Shaping a nanobody against a bacterial DUF4286 protein

Our target was a bacterial protein of the DUF4286 family, and the sequence used may be just one domain of it. The site was a mostly helical surface, with acidic side chains beside an arginine, a histidine and tryptophans. All the structures and outcomes I describe were computed, so experiments might tell a different story.

The target sequence was: MTAYFIVRAEVEPDARDAFDRWYETEHLPDAVAALGAAGASRGWSGVEDNVHVAFYEFADMAAVQRMMASDALKGMIAEFSRHWDGKVTRTRDAVELIQKI

The starting nanobody was: QVQLAESGGGLVQPGGSLRLSCSASGGDFDRLSFGWYRQAPGKQRELVASIGSALSGVTNYADSVKGRFTISRDNVEKRVYLEMNNLKPEDTAVYYCNAGLLGIEYWGQGTQVTVSS

Backbone model:
């Protein structure tokens, strides 16, 4: 069953525009390539100001778990932290889709 | 394979200035993002400043260096700089250049900066 790696980011208002451009032009494409995702999508929360959510698609939960243990993820986290520590706070989740209608 | 080499470290008095340089070879310089880290004896390595790829140019600074340090990149000469002004004894450390692309990190050997009292 399709599974998602999900990254939620709380972004300081002053950093939002730069974060949006960076994610669009560099980070989302690079993360898909580096993490071996089948695809990705991202958006801003409609209910929480300055909260960004990215969804990385994988074939199954086992693929997500292998990616989460990888050096590639560690490197992408380090790159993110270099640019956004002090401006952005993140949480991560992994979700297996069990129903779609 | 990206190779990084730092230079410009040395001994300076409090209030002085230094410019660190990091040369990068063997990769796609424009796509690399860069950081300067420092490590003082007995302390953990900490981020000082970072700069994104040639496209984004996003910068970040540790609170302890904001207003005193400036990171920049020269995409023609393939160098990254750290301009350090108003140096303080607490800035004494080994400074490391770091680069990243596609989840892969590269590190230089480090250059010593000493701010004598």
């Amino acid at each position: 069953m399709t599974a998602y790696f999900i990254v939620r980011a709380e972004v300081e208002p002053d950093a939002r525009d730069a974060f949006d451009r960076w994610y669009e032009t560099e980070h989302l494409p690079d993360a898909v390539a580096a993490l071996g995702a089948a695809g990705a999508s991202r958006g801003w929360s409609g209910v929480e100001d300055n909260v960004h959510v990215a969804f990385y698609e994988f074939a199954d939960m086992a693929a997500v778990q292998r990616m989460m243990a990888s050096d590639a993820l560690k490197g992408m986290i380090a790159e993110f932290s270099r640019h956004w520590d002090g401006k952005v706070t993140r949480t991560r989740d992994a979700v297996e889709l069990i129903q779609k209608i | 394979q990206v190779q990084l080499a730092e230079s410009g470290g040395g001994l300076v008095q409090p209030g002085g200035s230094l410019r660190l340089s990091c040369s990068a070879s063997g990769g796609d310089f424009d796509r690399l993002s860069f950081g300067w880290y420092r490590q003082a004896p007995g302390k953990q390595r900490e981020l000082v400043a970072s700069i994104g790829s040639a496209l984004s140019g996003v910068t970040n600074y540790a609170d302890s260096v904001k207003g005193r340090f400036t990171i920049s990149r020269d995409n023609v000469e393939k160098r990254v700089y750290l301009e350090m002004n108003n140096l303080k004894p607490e800035d004494t450390a080994v400074y490391y250049c770091n680069a990243g692309l596609l989840g892969i990190e590269y590190w230089g050997q480090g250059t010593q900066v000493t701010v004598s009292s």

Numbering runs sequentially along each chain, without an antibody scheme. At the start, the binder's CDR2 loop hydrogen-bonded to the target's E26, R82 and H83 and rested against its W22 and W84. The binder's R31 formed a salt bridge with target D30, and its E105 did the same with target R82. Every substitution was in the binder, and each mutant was compared with the best design so far, which I call the reference.

We began with G52->S in CDR2, which in silico looked like a large upgrade. Glycine had only grazed the target's H83. Serine packed against that histidine and hydrogen-bonded to target E26, while the binder's L55 also settled against E26. A small hydroxyl probably suited this spot because it could reach the carboxylate without crowding its neighbours. This mutant became the reference.

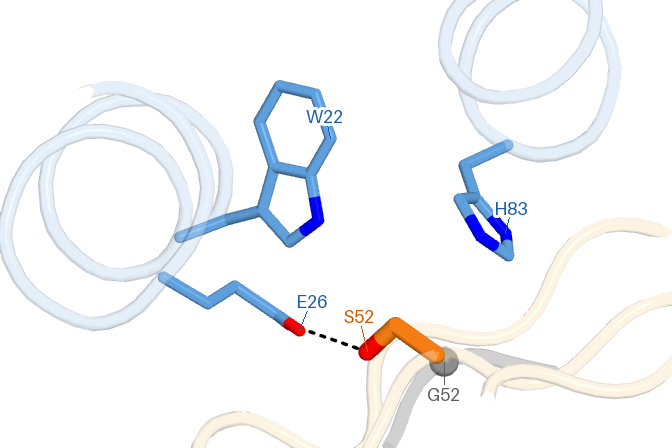
G52->S with target W22, E26 and H83, showing the old side chain in gray, the new one in orange and the target's residues in blue. Here and below, any dashes link polar atoms that lie close in one sampled model; the description keeps to bonds found in a majority of the models.

Following S33->Y in CDR1 and S53->K in CDR2, the binder was predicted to bind far less tightly. Tyrosine exchanged a hydrogen bond to target E79 for packing on E79, R82 and H83. Lysine gave up serine's side-chain hydrogen bond to target E26, though it still touched that residue, and bridged to D30. Meanwhile the binder's R31 lost D30, S50 lost its bond to H83, and L55 left E26. The larger side chains seemed to disturb existing contacts, but this pair could not show which mattered more.

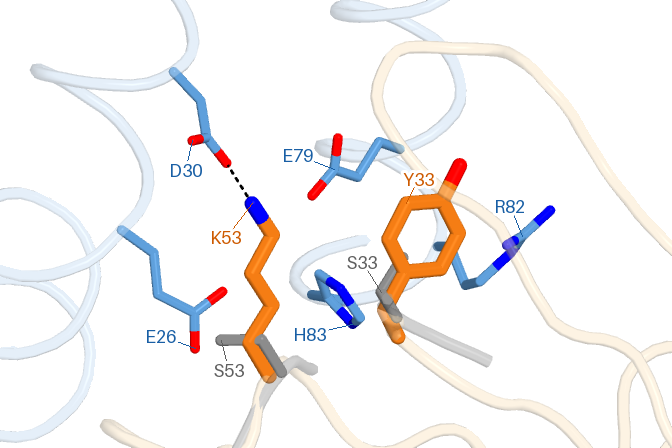
S33->Y and S53->K with target E26, D30, E79, R82 and H83.

With G57->S in CDR2 and L101->R in CDR3 included, the binder was expected to outbind the reference. Neither old residue had held a steady contact. R101 now formed a salt bridge with target D30, S57 brushed E26, and the binder's S53 gained a backbone hydrogen bond to E26. A positive charge beside an aspartate was an appealing explanation, although the substitutions were never separated. Both were carried into the new reference.

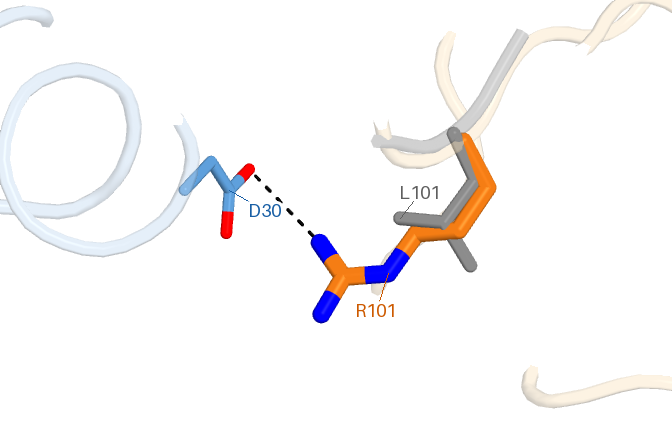
L101->R with target D30.

With R31->K in CDR1 and I51->D in CDR2, the prediction was for much less avid binding. Lysine kept the charge but failed to hold arginine's salt bridge to target D30. Position 51 barely reached target H83 either way, yet the binder's S52 and S53 each lost a hydrogen bond to E26, and its S33 switched from E79 to H83. The shorter lysine may have lacked reach, or the aspartate may have unsettled the loop.

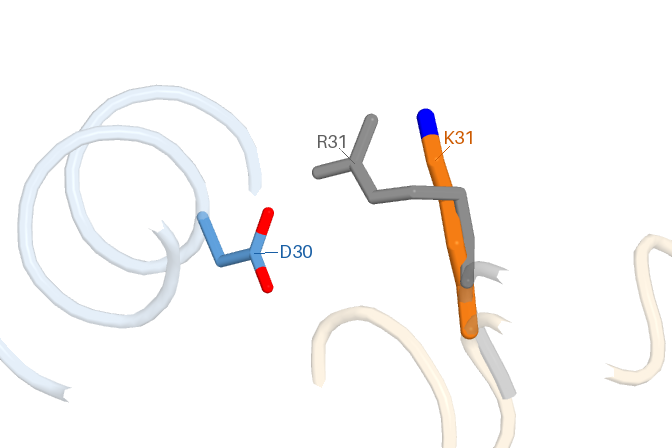
R31->K with target D30.

The computed verdict on S57->R with R101->K was that they weakened binding. K101 preserved the salt bridge to target D30, while R57 lost serine's light touch on E26 and found no steady partner. Elsewhere, the binder's R31 let go of D30, and S52 and L55 lost their contacts with E26. Keeping the charge at 101 was evidently not enough to protect the surrounding network in this pair.

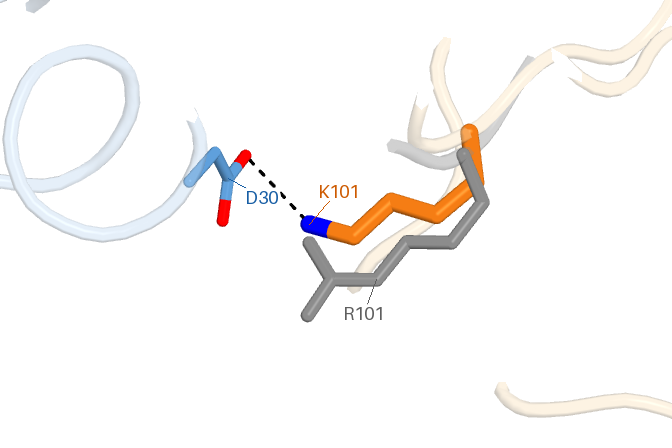
R101->K with target D30.

Predicted binding after N98->P and R101->S, both in CDR3, was far worse than that of the reference. Proline lost asparagine's faint contact with target R82, and the short, neutral serine lost the salt bridge to D30. That fitted a useful role for R101, but proline could also have distorted the base of the loop.

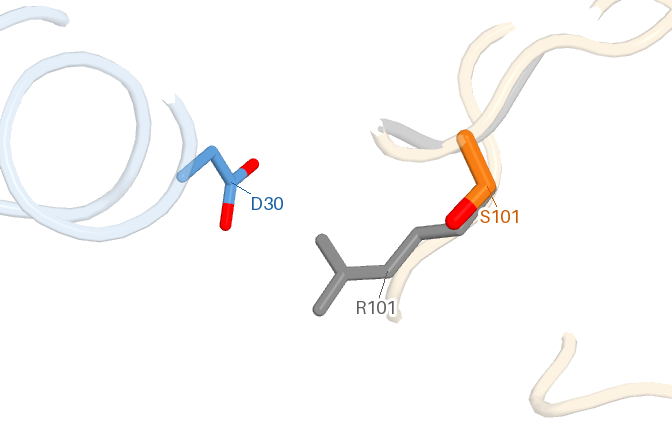
R101->S with target D30.

Checked in silico, S50->G in CDR2 with E105->W in CDR3 looked like a large downgrade. S50 had packed on target R82 and hydrogen-bonded to its backbone and to H83, whereas glycine hardly reached either. Tryptophan traded the salt bridge with R82 for packing on target A78 and E79 and a hydrogen bond to the backbone of G75. The binder's S52, L55 and S56 also lost contacts around T25 and E26. The new aromatic surface apparently could not repay these losses.

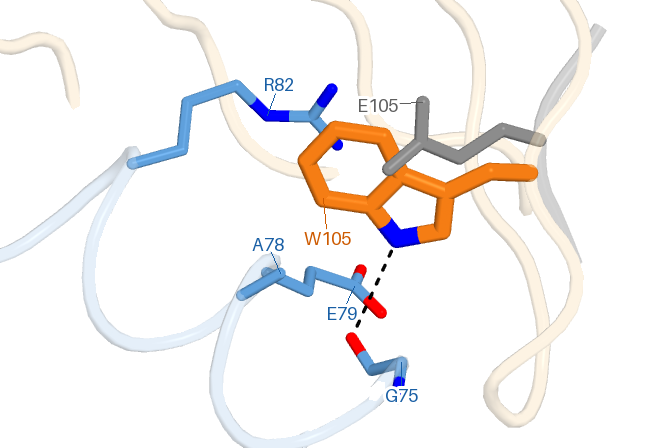
E105->W with target G75, A78, E79 and R82.

Following S56->D in CDR2 and G103->L in CDR3, the modelled binder held the target far less tightly. S56 had packed on target W22 and E26, bonding to E26 through both backbone and side chain. Aspartate put a negative charge near that glutamate and contacted H83 and W84 instead. Leucine packed on target D71, K74 and G75, where glycine had skimmed G75 and M76. The binder's L102 gained backbone bonds to E79 and R82, but L47 and S50 lost their hold on R82. Charge repulsion plausibly contributed to this rearrangement, as might the added bulk.

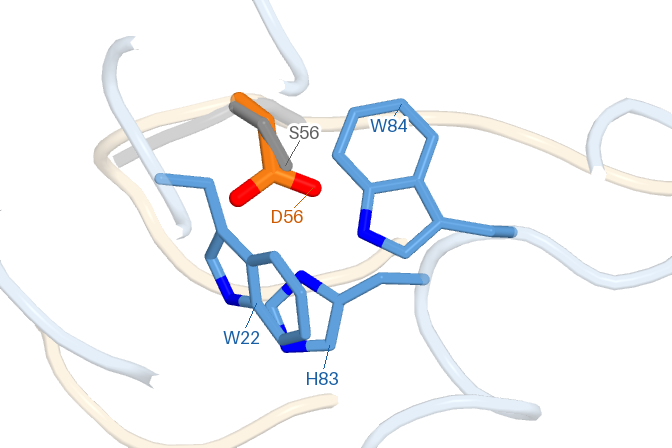
S56->D with target W22, H83 and W84, with the old binder laid onto the new pose.

As long as L102->P was included in CDR3, the binder was expected to fall far short of the reference. Leucine had rested on target D30 and A34. Proline lay against M76 and E79 instead, and the binder's S56 lost its backbone bond to E26. Since this substitution came alone, the cost belonged to it, probably because the rigid ring redirected the loop and could not fill leucine's place.

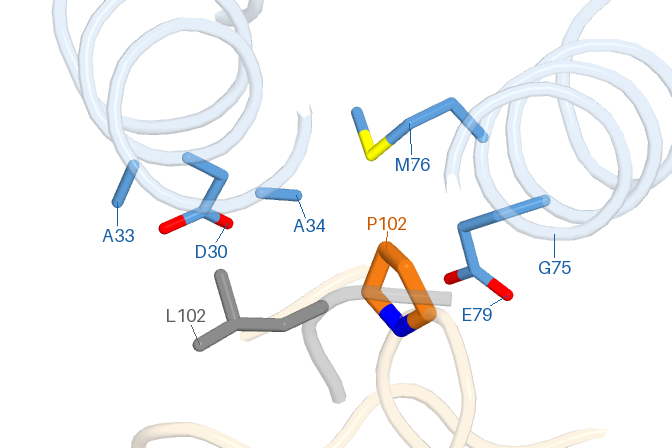
L102->P with target D30, A33, A34, G75, M76 and E79.

With V58->I in CDR2 and G100->A in CDR3, the binder was predicted to bind less avidly. Isoleucine kept valine's packing on target W22 and W84 and added A18. Alanine grazed target R82 as well as the E79 that glycine had grazed. The binder's framework residue N60 lost its bond to the backbone of target D85. These modest changes did not clearly explain the outcome.

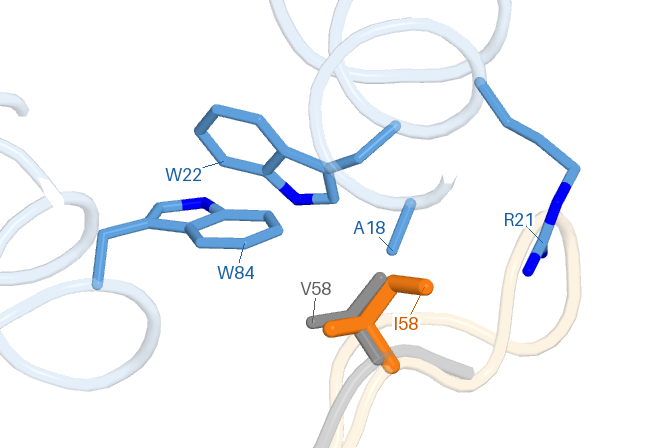
V58->I with target A18, R21, W22 and W84.

The prediction for S53->Y alone was that it greatly weakened binding. Serine had bonded to target E26 through its backbone and hydroxyl. Tyrosine packed on E26 and D30 and hydrogen-bonded to D30 instead. Although the binder's A54 gained a backbone bond to E26, L55 left T25 and E26, and S56 left W22. The ring seemed too large for the loop to stay seated.

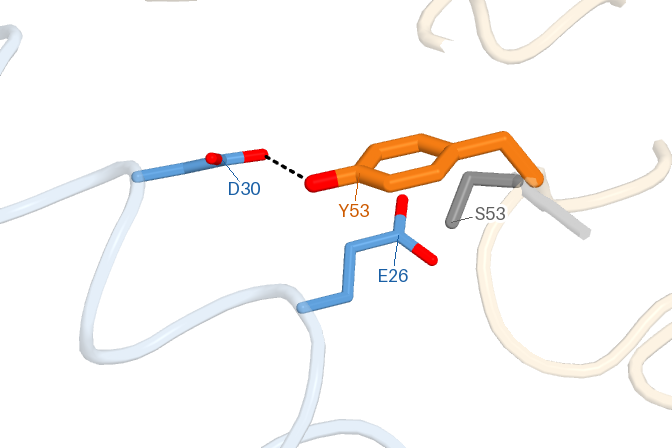
S53->Y with target E26 and D30.

Computed binding after S53->K, now on its own, was far worse than that of the reference. Lysine kept the backbone bond to target E26 and packed against it, but lost the hydroxyl's bond. It formed a salt bridge with D30, while the binder's R31 and R101 both lost theirs and L55 left E26. I infer that lysine competed for an aspartate that was already well served.

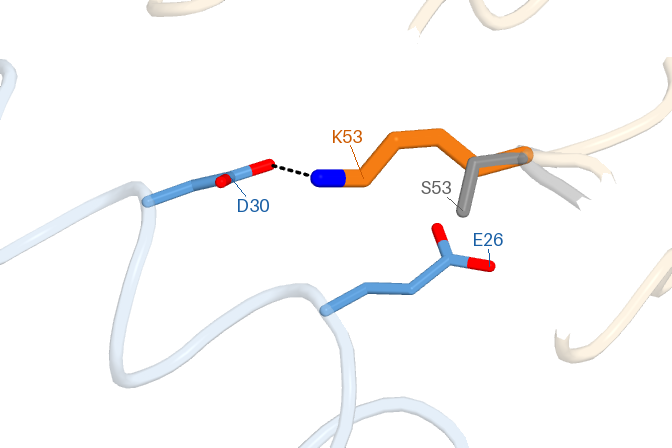
S53->K with target E26 and D30.

In silico, S53->P looked like a large downgrade. Proline has neither a hydroxyl nor a backbone NH, and it merely packed on target E26 where serine had hydrogen-bonded. The binder's S52 also lost its bond to E26, and L55 came off T25 and E26. All the replacements at 53 had lost the side-chain bond to E26 and dislodged L55, suggesting that serine helped organize this loop.

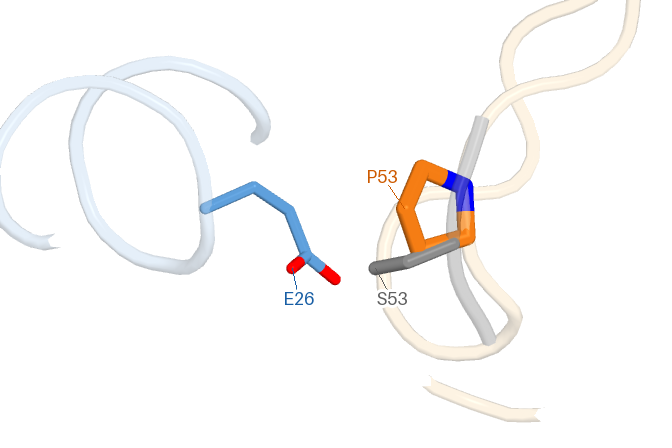
S53->P with target E26.

Following I51->L and V58->F in CDR2, binding was expected to be far less tight. Leucine, like isoleucine, scarcely touched target H83. Phenylalanine extended valine's packing on W22 and W84 to A18 and H83, but the binder's T59 lost its backbone bond to target K87, and S52 lost its bond to E26. The ring may have pushed the neighbouring backbone away, though a contribution from L51 could not be excluded.

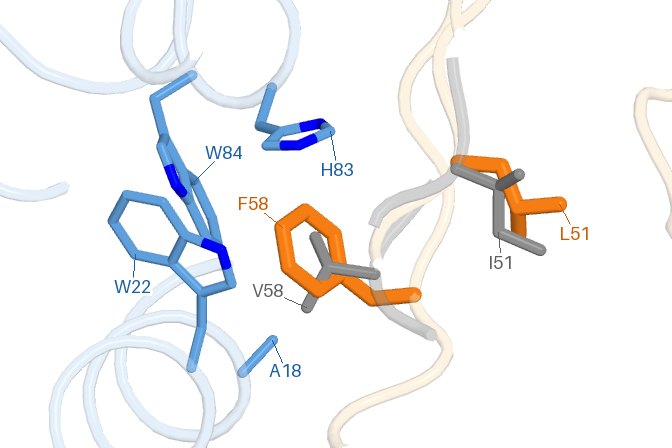
V58->F and I51->L with target A18, W22, H83 and W84.

With S50->D and S57->Y included in CDR2, the binder was predicted to underperform the reference. Aspartate packed on target R82 and H83, kept the hydrogen bond to H83, and exchanged serine's bond to the R82 backbone for a salt bridge with its side chain. Tyrosine lost the slight contact with E26 and made no steady one. The contacts left the cause unclear, though burying a carboxylate can cost more than a salt bridge returns.

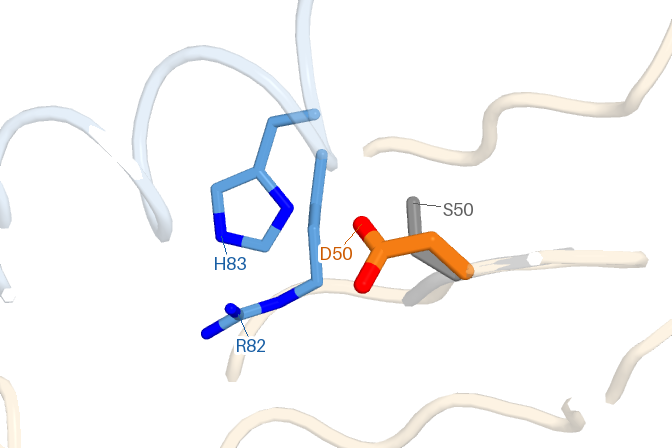
S50->D with target R82 and H83.

With S50->T and S56->Y in CDR2, the prediction was for far less avid binding. The serines had engaged target R82 and H83 from position 50, and W22 and E26 from position 56. This mutant could not be placed on the target with confidence, so I could not trust any new contacts. Crowding at either position was possible, but remained a guess.

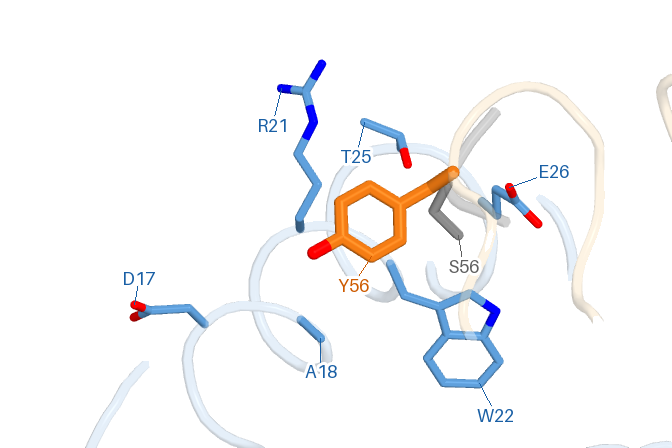
S56->Y with target D17, A18, R21, W22, T25 and E26.

The best design overall therefore carried G52->S, G57->S and L101->R. It was predicted to bind far better than the starting nanobody, with a confidently modelled interface.

Its sequence was: QVQLAESGGGLVQPGGSLRLSCSASGGDFDRLSFGWYRQAPGKQRELVASISSALSSVTNYADSVKGRFTISRDNVEKRVYLEMNNLKPEDTAVYYCNAGRLGIEYWGQGTQVTVSS

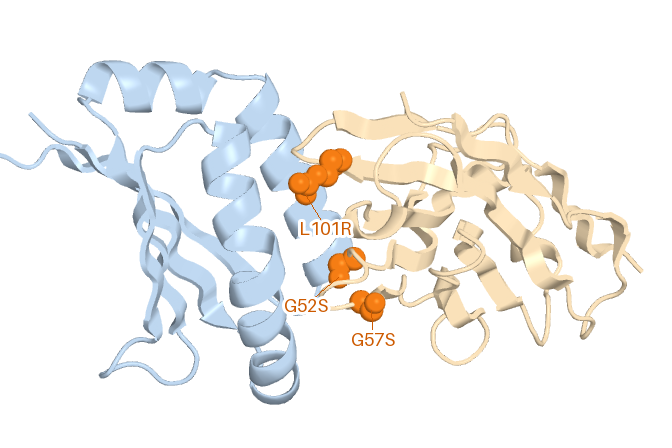
The whole final complex, with the target in pale blue, the binder in pale orange and the side chains that differ from the start as orange spheres.

So what did this target want? The predictions favored small hydroxyl side chains in the binder's CDR2, with S52, S53 and S56 bonding to target E26, and S50 to R82 and H83. They favored arginines at binder positions 31 and 101 facing target D30, and a glutamate at 105 facing R82. Moderate hydrophobic side chains completed the fit: the binder's L55 on T25 and E26, V58 on W22 and W84, L102 on D30 and A34, and L47 on R82. Its S33 bonded to E79, while T59 and N60 held the stretch from R82 to K87.

The predictions argued against tyrosine or lysine at binder position 53, and against proline at 53 or 102. Less firmly, since those substitutions came in pairs, they discouraged an acid beside target E26 and extra bulk at binder positions 50, 56 and 58. Above all, they favored additions that left the existing network around E26, D30 and R82 intact.